Mutations in a minibinder against a flavin reductase like protein

The target is a flavin reductase like domain-containing protein from Burkholderiaceae.

Target sequence: MLETVSEADFKSAMKNLAAGVTLITSVADAQRGGMTATAVCSLSAAPAQLVICVNRQNSTHQMIVASRRFCVNVLSAQQSEVAQRFANHLVRAERFESGRWSTLKTGAPVLMDALVAFDCELGEAIESGTHSIFVGRVVDVHAVEQSAPLLYYRSGYAGISAHN

Starting binder sequence: MENVEKFLDGLSYEEALKFGFNFAETTMKKVKAGLLSKEELKELRKENYRMQKWFGEKYGIPNINGDDNQYQRLMSEFEDLFDALKEALKQ

Computed backbone of the complex, before any changes:
């Protein structure tokens, strides 16, 4: 089996993969939690599924495993402050003290002015190295009109320009 | 420490991690041993929060994919310590 590249080389190369910024949120034992993340992708449309990758050391990981629910909140370009708040790992209750938070079907926290929110039940979970891969069965969605996404590129926030 | 952010600003990332882990380990042992006054618990909880915020503001965005395991572990330990200090203050 060939050796993988170094951690440093991998991180440097991955900076070139632009991604949308999300908050992955969950709830367990009446405690809300969440994290800023970019490791999200579509899995299939039929059934409606997505994939997230979560570091097993992040407290949100244990919440997802325990509750079997999470929401993927895709952020708009105007939401870099909330992205920073969740990336800073502030005390869980303080992360939720601002913003319009509600729920859809699962009870996972939903940021109501996110560009789009995917409300998920946890399906399959696979541990791999430092992370778990979680399959999310998308049971509800909530979207707002006419927002540009918040992007992450080369370790910083970025936006889009429309191609005409 | 009176200005922990200024102290941390002078450290490399690796040095800051080492400092953070040492603080978290040492303080948790003191909390479990029941050797801290109410004033000491309050001050340590403030210091824990300030370090957590400093790390998050400086290194949170570069690490939002969770690919720095030491960052993730340290932040988890700060969260646990903050809760332990809160619980100790109730008692």
């Amino acid at each position: 089996m060939l050796e993988t590249v170094s951690e440093a080389d991998f991180k440097s190369a991955m900076k070139n993969l632009a991604a949308g910024v999300t908050l992955i949120t969950s709830v367990a034992d009446a405690q809300r939690g969440g994290m800023t993340a970019t490791a999200v992708c579509s899995l299939s449309a039929a059934p409606a599924q997505l994939v997230i990758c979560v570091n097993r050391q992040n407290s949100t990981h244990q919440m997802i495993v325990a509750s079997r629910r999470f929401c993927v909140n895709v952020l708009s370009a105007q939401q870099s402050e909330v992205a920073q708040r969740f990336a800073n790992h502030l005390v869980r209750a303080e992360r939720f003290e601002s913003g319009r938070w509600s729920t859809l079907k699962t009870g996972a926290p939903v940021l109501m002015d996110a560009l789009v929110a995917f409300d998920c039940e946890l399906g399959e979970a696979i541990e791999s190295g430092t992370h778990s891969i979680f399959v999310g069965r998308v049971v509800d969605v909530h979207a707002v009109e006419q927002s540009a996404p918040l992007l992450y590129y080369r370790s910083g926030y970025a936006g889009i320009s429309a191609h005409n | 420490m009176e200005n922990v952010e200024k102290f941390l600003d002078g450290l490399s990332y690796e040095e800051a991690l080492k400092f953070g882990f040492n603080f978290a380990e040492t303080t948790m042992k003191k909390v479990k041993a029941g050797l801290l006054s109410k004033e000491e618990l309050k001050e340590l909880r403030k210091e824990n929060y300030r370090m957590q915020k400093w790390f998050g503001e400086k290194y949170g965005i570069p690490n939002i994919n969770g690919d720095d395991n030491q960052y993730q572990r340290l932040m988890s330990e700060f969260e646990d310590l903050f809760d332990a200090l809160k619980e100790a203050l109730k008692q």

All structures and outcomes are computed predictions, with nothing measured in a laboratory.

The first design changes the binder's D to N at loop position 68 and E to H at position 79 in helix 4. D68 only grazes target K11, whereas E79 hydrogen bonds to target S59 and H89 and forms salt bridges with R92 and R95. Against the starting binder, the predicted result is far worse. No reliable complex emerges, plausibly because histidine lacks the charge that pairs with the arginines. Neither mutation is kept.

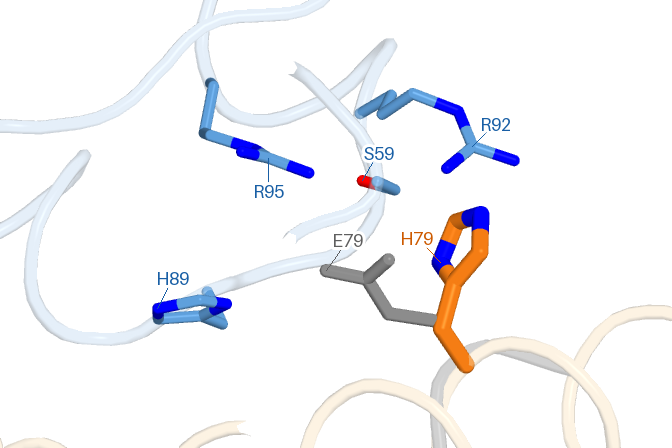
E to H at position 79, overlaid on the earlier pose near target S59, H89, R92 and R95, with the old side chain gray, the new one orange and target residues blue. Here and below, any dashes link polar atoms that lie close in one sampled model; a bond that most other predictions lack is treated as absent in the text.

The next design changes D to W at loop position 67 and Q to E at position 72 in helix 4. D67 rests against target K11, while Q72 touches target N55 and hydrogen bonds to N58. Next to the starting binder, this variant is predicted to bind better, and it becomes the best design so far. E72 retains the glutamine's contacts, and W67 spreads over target F10, K11 and M14. Covering this largely nonpolar patch probably helps, although neither mutation is tested alone.

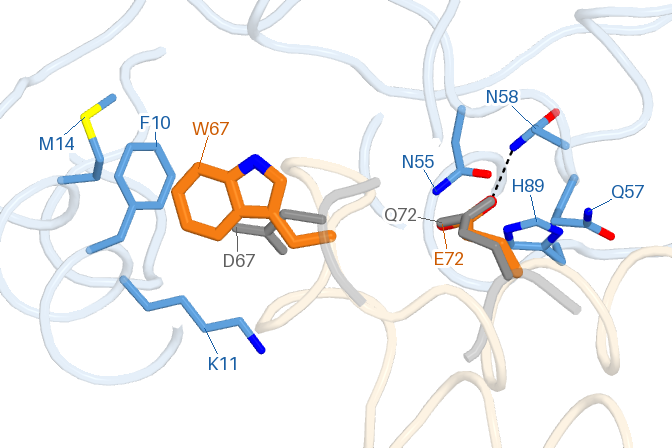
D to W at position 67 and Q to E at position 72, with target F10, K11, M14, N55 and N58.

N to H at loop position 65 replaces a residue that hydrogen bonds to target T38. The variant is expected to bind more strongly than the best design so far, and is carried forward. H65 keeps the bond and also packs against T38, while binder I64 gains contact with target V21 and T38. The ring seems to improve packing enough to offset lost loop backbone bonds to target Y152.

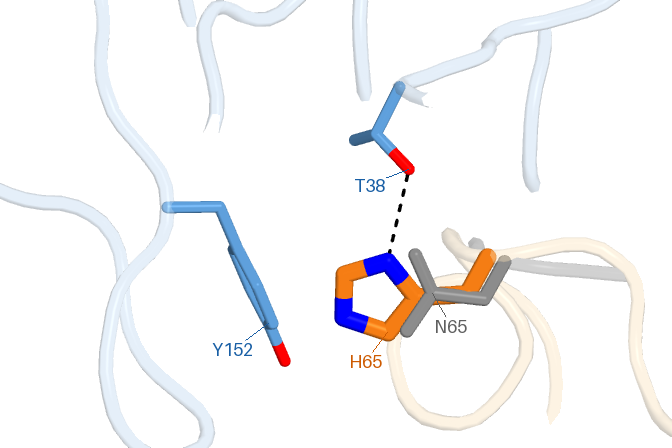
N to H at position 65, with target T38 and Y152.

In helix 4, E to D at position 72 accompanies M to Q at position 75. E72 touches target N55, Q57 and N58 and hydrogen bonds to N58 and H89, and M75 lies against that same histidine. With these mutations, predicted binding stays about level, and neither is retained. The shorter D72 keeps its packing but loses its hydrogen bonds, while Q75 still touches target H89 and bonds to the N88 backbone. Loss and gain may cancel.

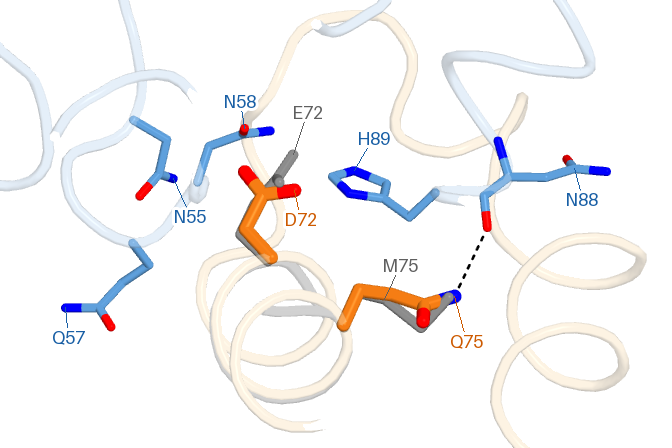
E to D at position 72 and M to Q at position 75, with target N58, N88 and H89.

Another helix 4 design combines Y to F at position 71 with F to L at position 82. Y71 touches target H89 and hydrogen bonds to the A87 backbone, while F82 contacts target V91. The modelled complex appears less stable than the best design so far, which stands. Both replacements keep their packing partners, but F71 has no hydroxyl for target A87, and binder E72 and S76 lose bonds to target H89 and S59. Those losses or the smaller leucine could be responsible.

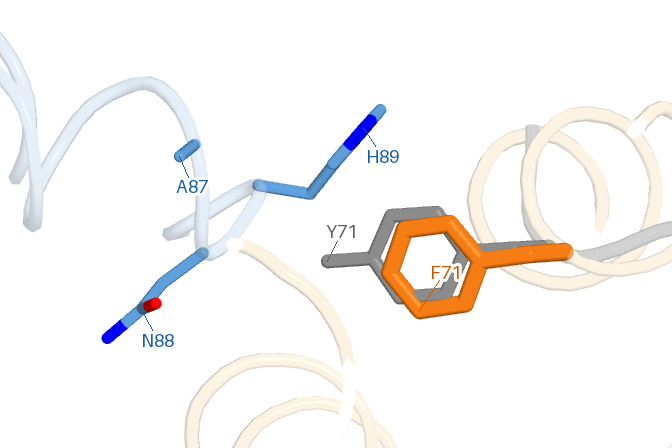
Y to F at position 71, with target A87, N88 and H89.

D to Q at position 68 comes with E to A at position 79. D68 now brushes target N55, and E79 still engages target S59, H89, R92 and R95. According to the prediction, the variant binds far worse than the best design so far, and it is dropped. Its placement is uncertain, but alanine can supply none of the glutamate's polar bonds, a likely cause.

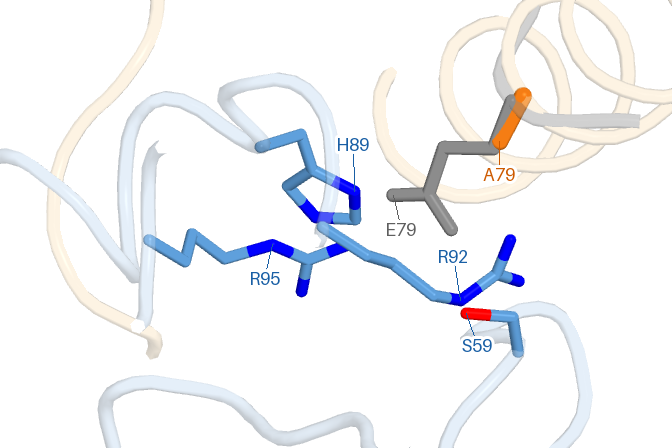
E to A at position 79, overlaid on the earlier pose near target S59, H89, R92 and R95.

Also in helix 4, R to K at position 73 is paired with D to R at position 80. R73 leans on target Q57, and D80 scarcely reaches target R92. Against the best design so far, the computed result is roughly equivalent, and the pair is not adopted. K73 preserves the contact and R80 finds no lasting partner, suggesting that one change is conservative and the other peripheral.

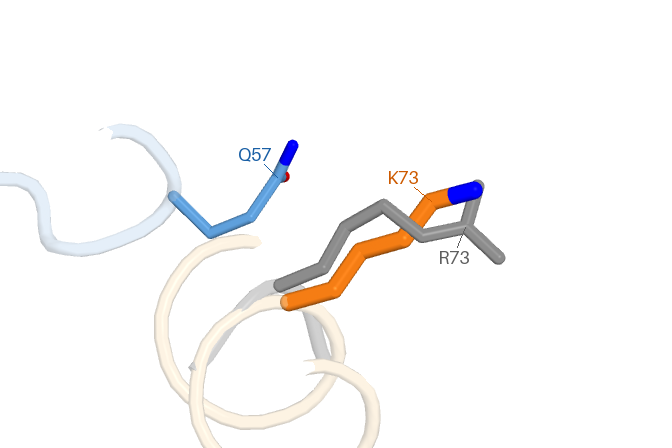
R to K at position 73, with target Q57.

The following design has Y to F at position 49 in helix 3 and E to P at position 79. Y49 touches target V91 and E94 and hydrogen bonds to the latter, while E79 bridges the target arginines. Next to the best design so far, the variant is predicted to bind far worse and is discarded. No dependable pose is found. Proline removes the charge and may distort helix 4, though the missing tyrosine hydroxyl could contribute.

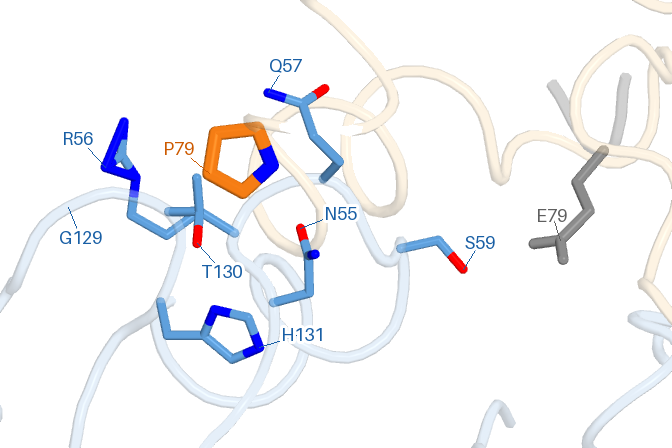
E to P at position 79, overlaid on the earlier pose, with target N55, Q57, S59 and H131.

N to S at position 69 in helix 4 is combined with Y to F at position 71. N69 hydrogen bonds to target N55 and touches T130, while Y71 contacts target A87 and H89. The variant is expected to bind more strongly than the best design so far, and both mutations are carried forward. S69 keeps the bond to target N55, F71 stays against target H89, and binder H65 gains contact with target Y152. Since F71 also occurs in an earlier, poorer design, the accompanying mutation seems to matter, but the contacts do not clearly explain the gain.

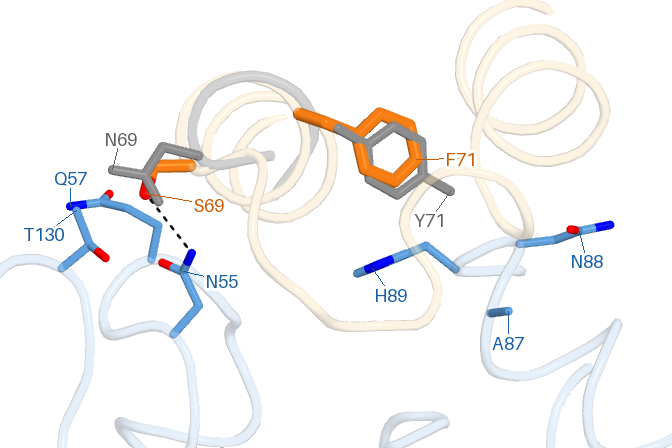
N to S at position 69 and Y to F at position 71, with target N55, A87, H89 and T130.

Next come F to R at position 71 and S to N at position 76, both in helix 4. F71 rests on target H89, and S76 hydrogen bonds to the target backbone at Q57 and S59. With these mutations, predicted binding falls sharply, so neither is kept. R71 makes no steady contact, and N76 bonds to target Q57 but merely touches S59, to which binder E79 also loses its bond. Both losing the ring and crowding the serine's site are plausible causes.

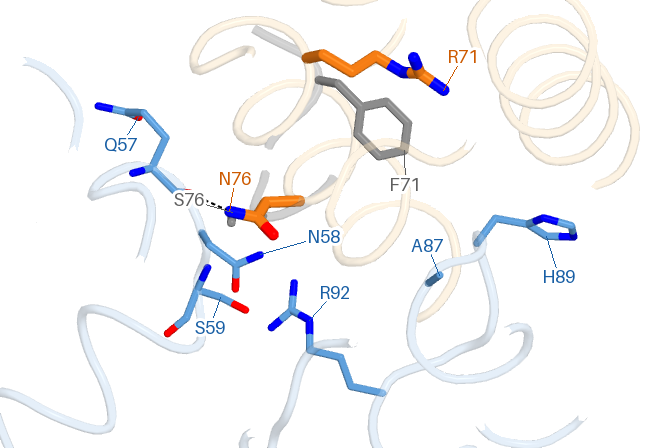
F to R at position 71 and S to N at position 76, with target Q57, S59 and H89.

G to H at position 56 in helix 3 accompanies I to R at loop position 61. G56 just reaches target N88, and I61 packs against target Q84 and Y152. The modelled complex appears much less stable than the best design so far and is set aside. H56 lies against target N88, but R61 has no settled partner and binder Y49 loses target E94. Arginine probably suits the isoleucine's site poorly, though the histidine may share the blame.

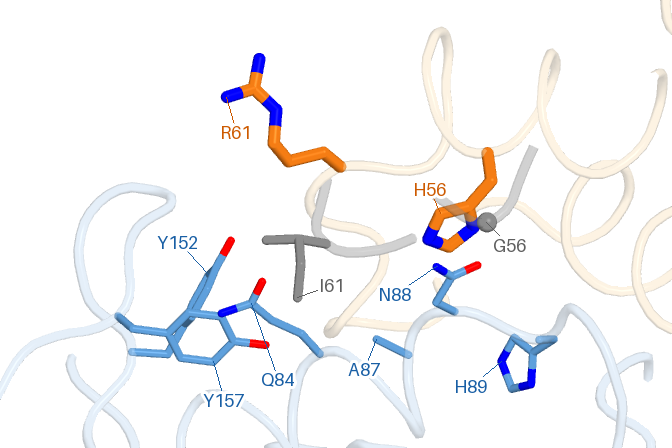
G to H at position 56 and I to R at position 61, with target Q84, N88 and Y152.

Another design joins I to L at position 61 with S to F at position 69. I61 sits against target Q84 and Y152, and S69 bonds to target N55. According to the prediction, it binds far worse than the best design so far, which is retained. L61 trades target Q84 for Y157 and adds a backbone bond to Y152, while F69 touches target Q57 and T130 but loses the N55 bond. The lost bond or the altered shapes may outweigh these new contacts.

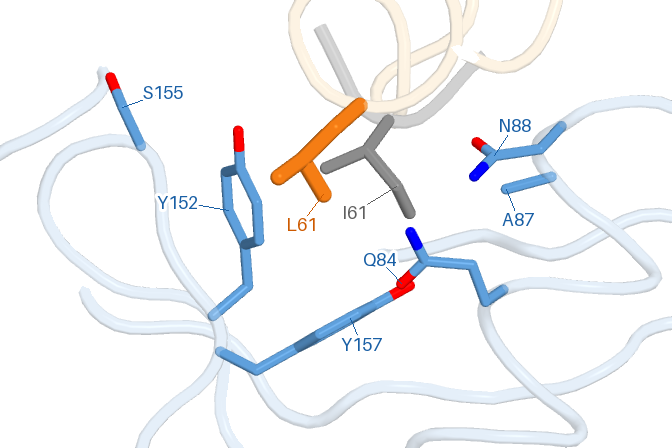
I to L at position 61, with target Q84, Y152 and Y157.

D to S at position 68 is paired with S to N at position 76. D68 lightly touches target N55, and S76 bonds to the target backbone at Q57 and S59. Against the best design so far, the computed result is far worse, and both are dropped. There is no trustworthy pose to interpret. N76 again accompanies a large loss, but so does every replacement of D68, leaving the cause unresolved.

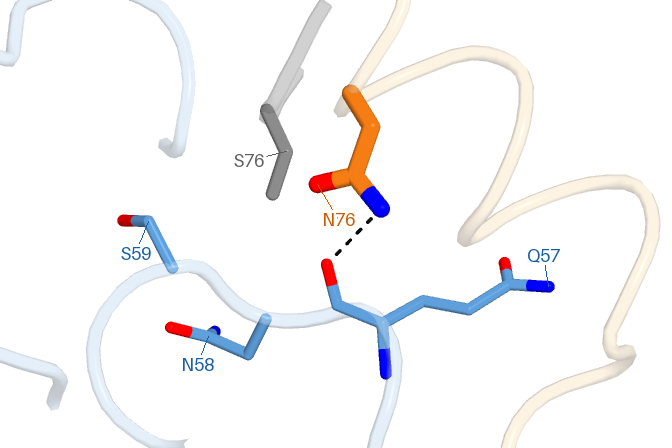
S to N at position 76, with target Q57, N58 and S59.

Y to F at position 49 is then combined with E to K at position 79. Y49 contacts target V91 and E94, and E79 pairs with target R92 and R95. Next to the best design so far, the variant is predicted to bind far worse and is not kept. It cannot be placed reliably, perhaps because lysine brings a positive charge toward the arginines.

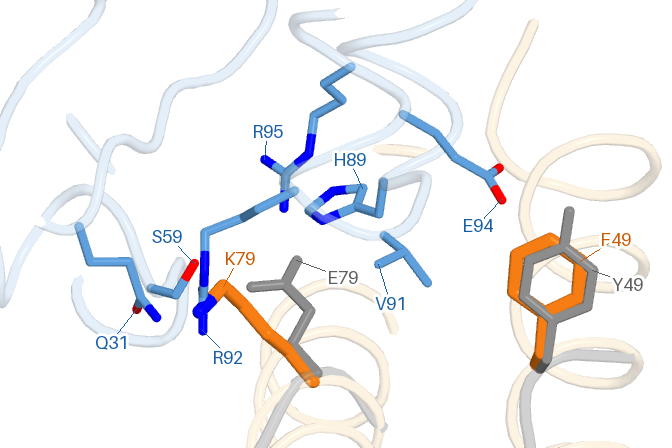
Y to F at position 49 and E to K at position 79, overlaid on the earlier pose near target R92, E94 and R95.

G to H at position 60 in helix 3 replaces a residue that skims target A87 and N88. The variant is expected to bind much more weakly than the best design so far and is rejected. H60 packs against target Q84, A87 and N88 and hydrogen bonds to N88, but binder I61 loses target Q84 and binder I64 loses target T38. The added bulk may displace the adjoining loop, or the backbone may need glycine's flexibility.

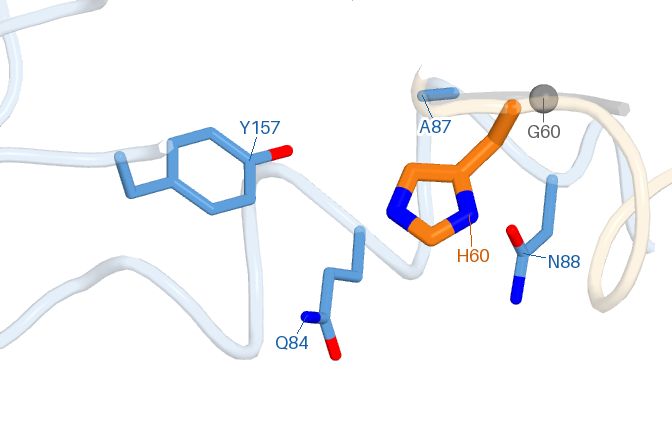
G to H at position 60, with target Q84, A87, N88 and Y157.

The best design overall carries the new residues H65, W67, S69, F71 and E72. Its interface is modelled with confidence, and it is predicted to bind far better than the starting binder.

Final sequence: MENVEKFLDGLSYEEALKFGFNFAETTMKKVKAGLLSKEELKELRKENYRMQKWFGEKYGIPNIHGWDSQFERLMSEFEDLFDALKEALKQ

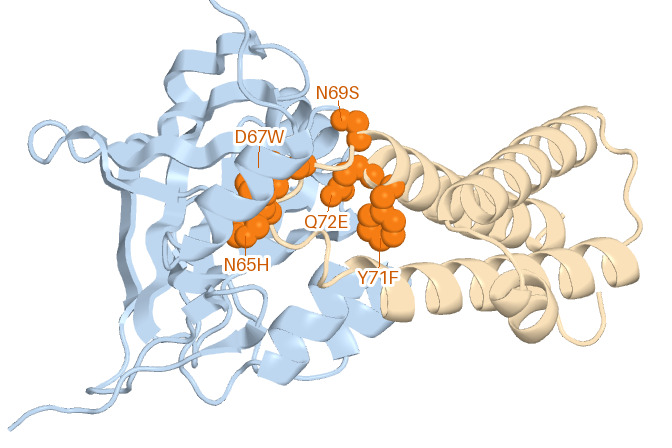
The final complex, with the target pale blue, the binder pale orange and the mutated side chains as orange spheres.

The predictions favor an interface carried by the binder's loop and helix 4. In the loop, they favor isoleucines at 61 and 64 against target Y152, histidine at 65 on target T38, and tryptophan at 67 over target F10, K11 and M14. In helix 4, they favor small hydrogen bonding residues at 69 and 76, aromatic rings at 71 and 82, and glutamates at 72 and 79, the latter facing target R92 and R95. They disfavor histidine at 60 and designs that replace I61 or put arginine at 71. Every design lacking E79 loses its reliable pose, and although each also carries a second mutation, this acid appears especially worth preserving.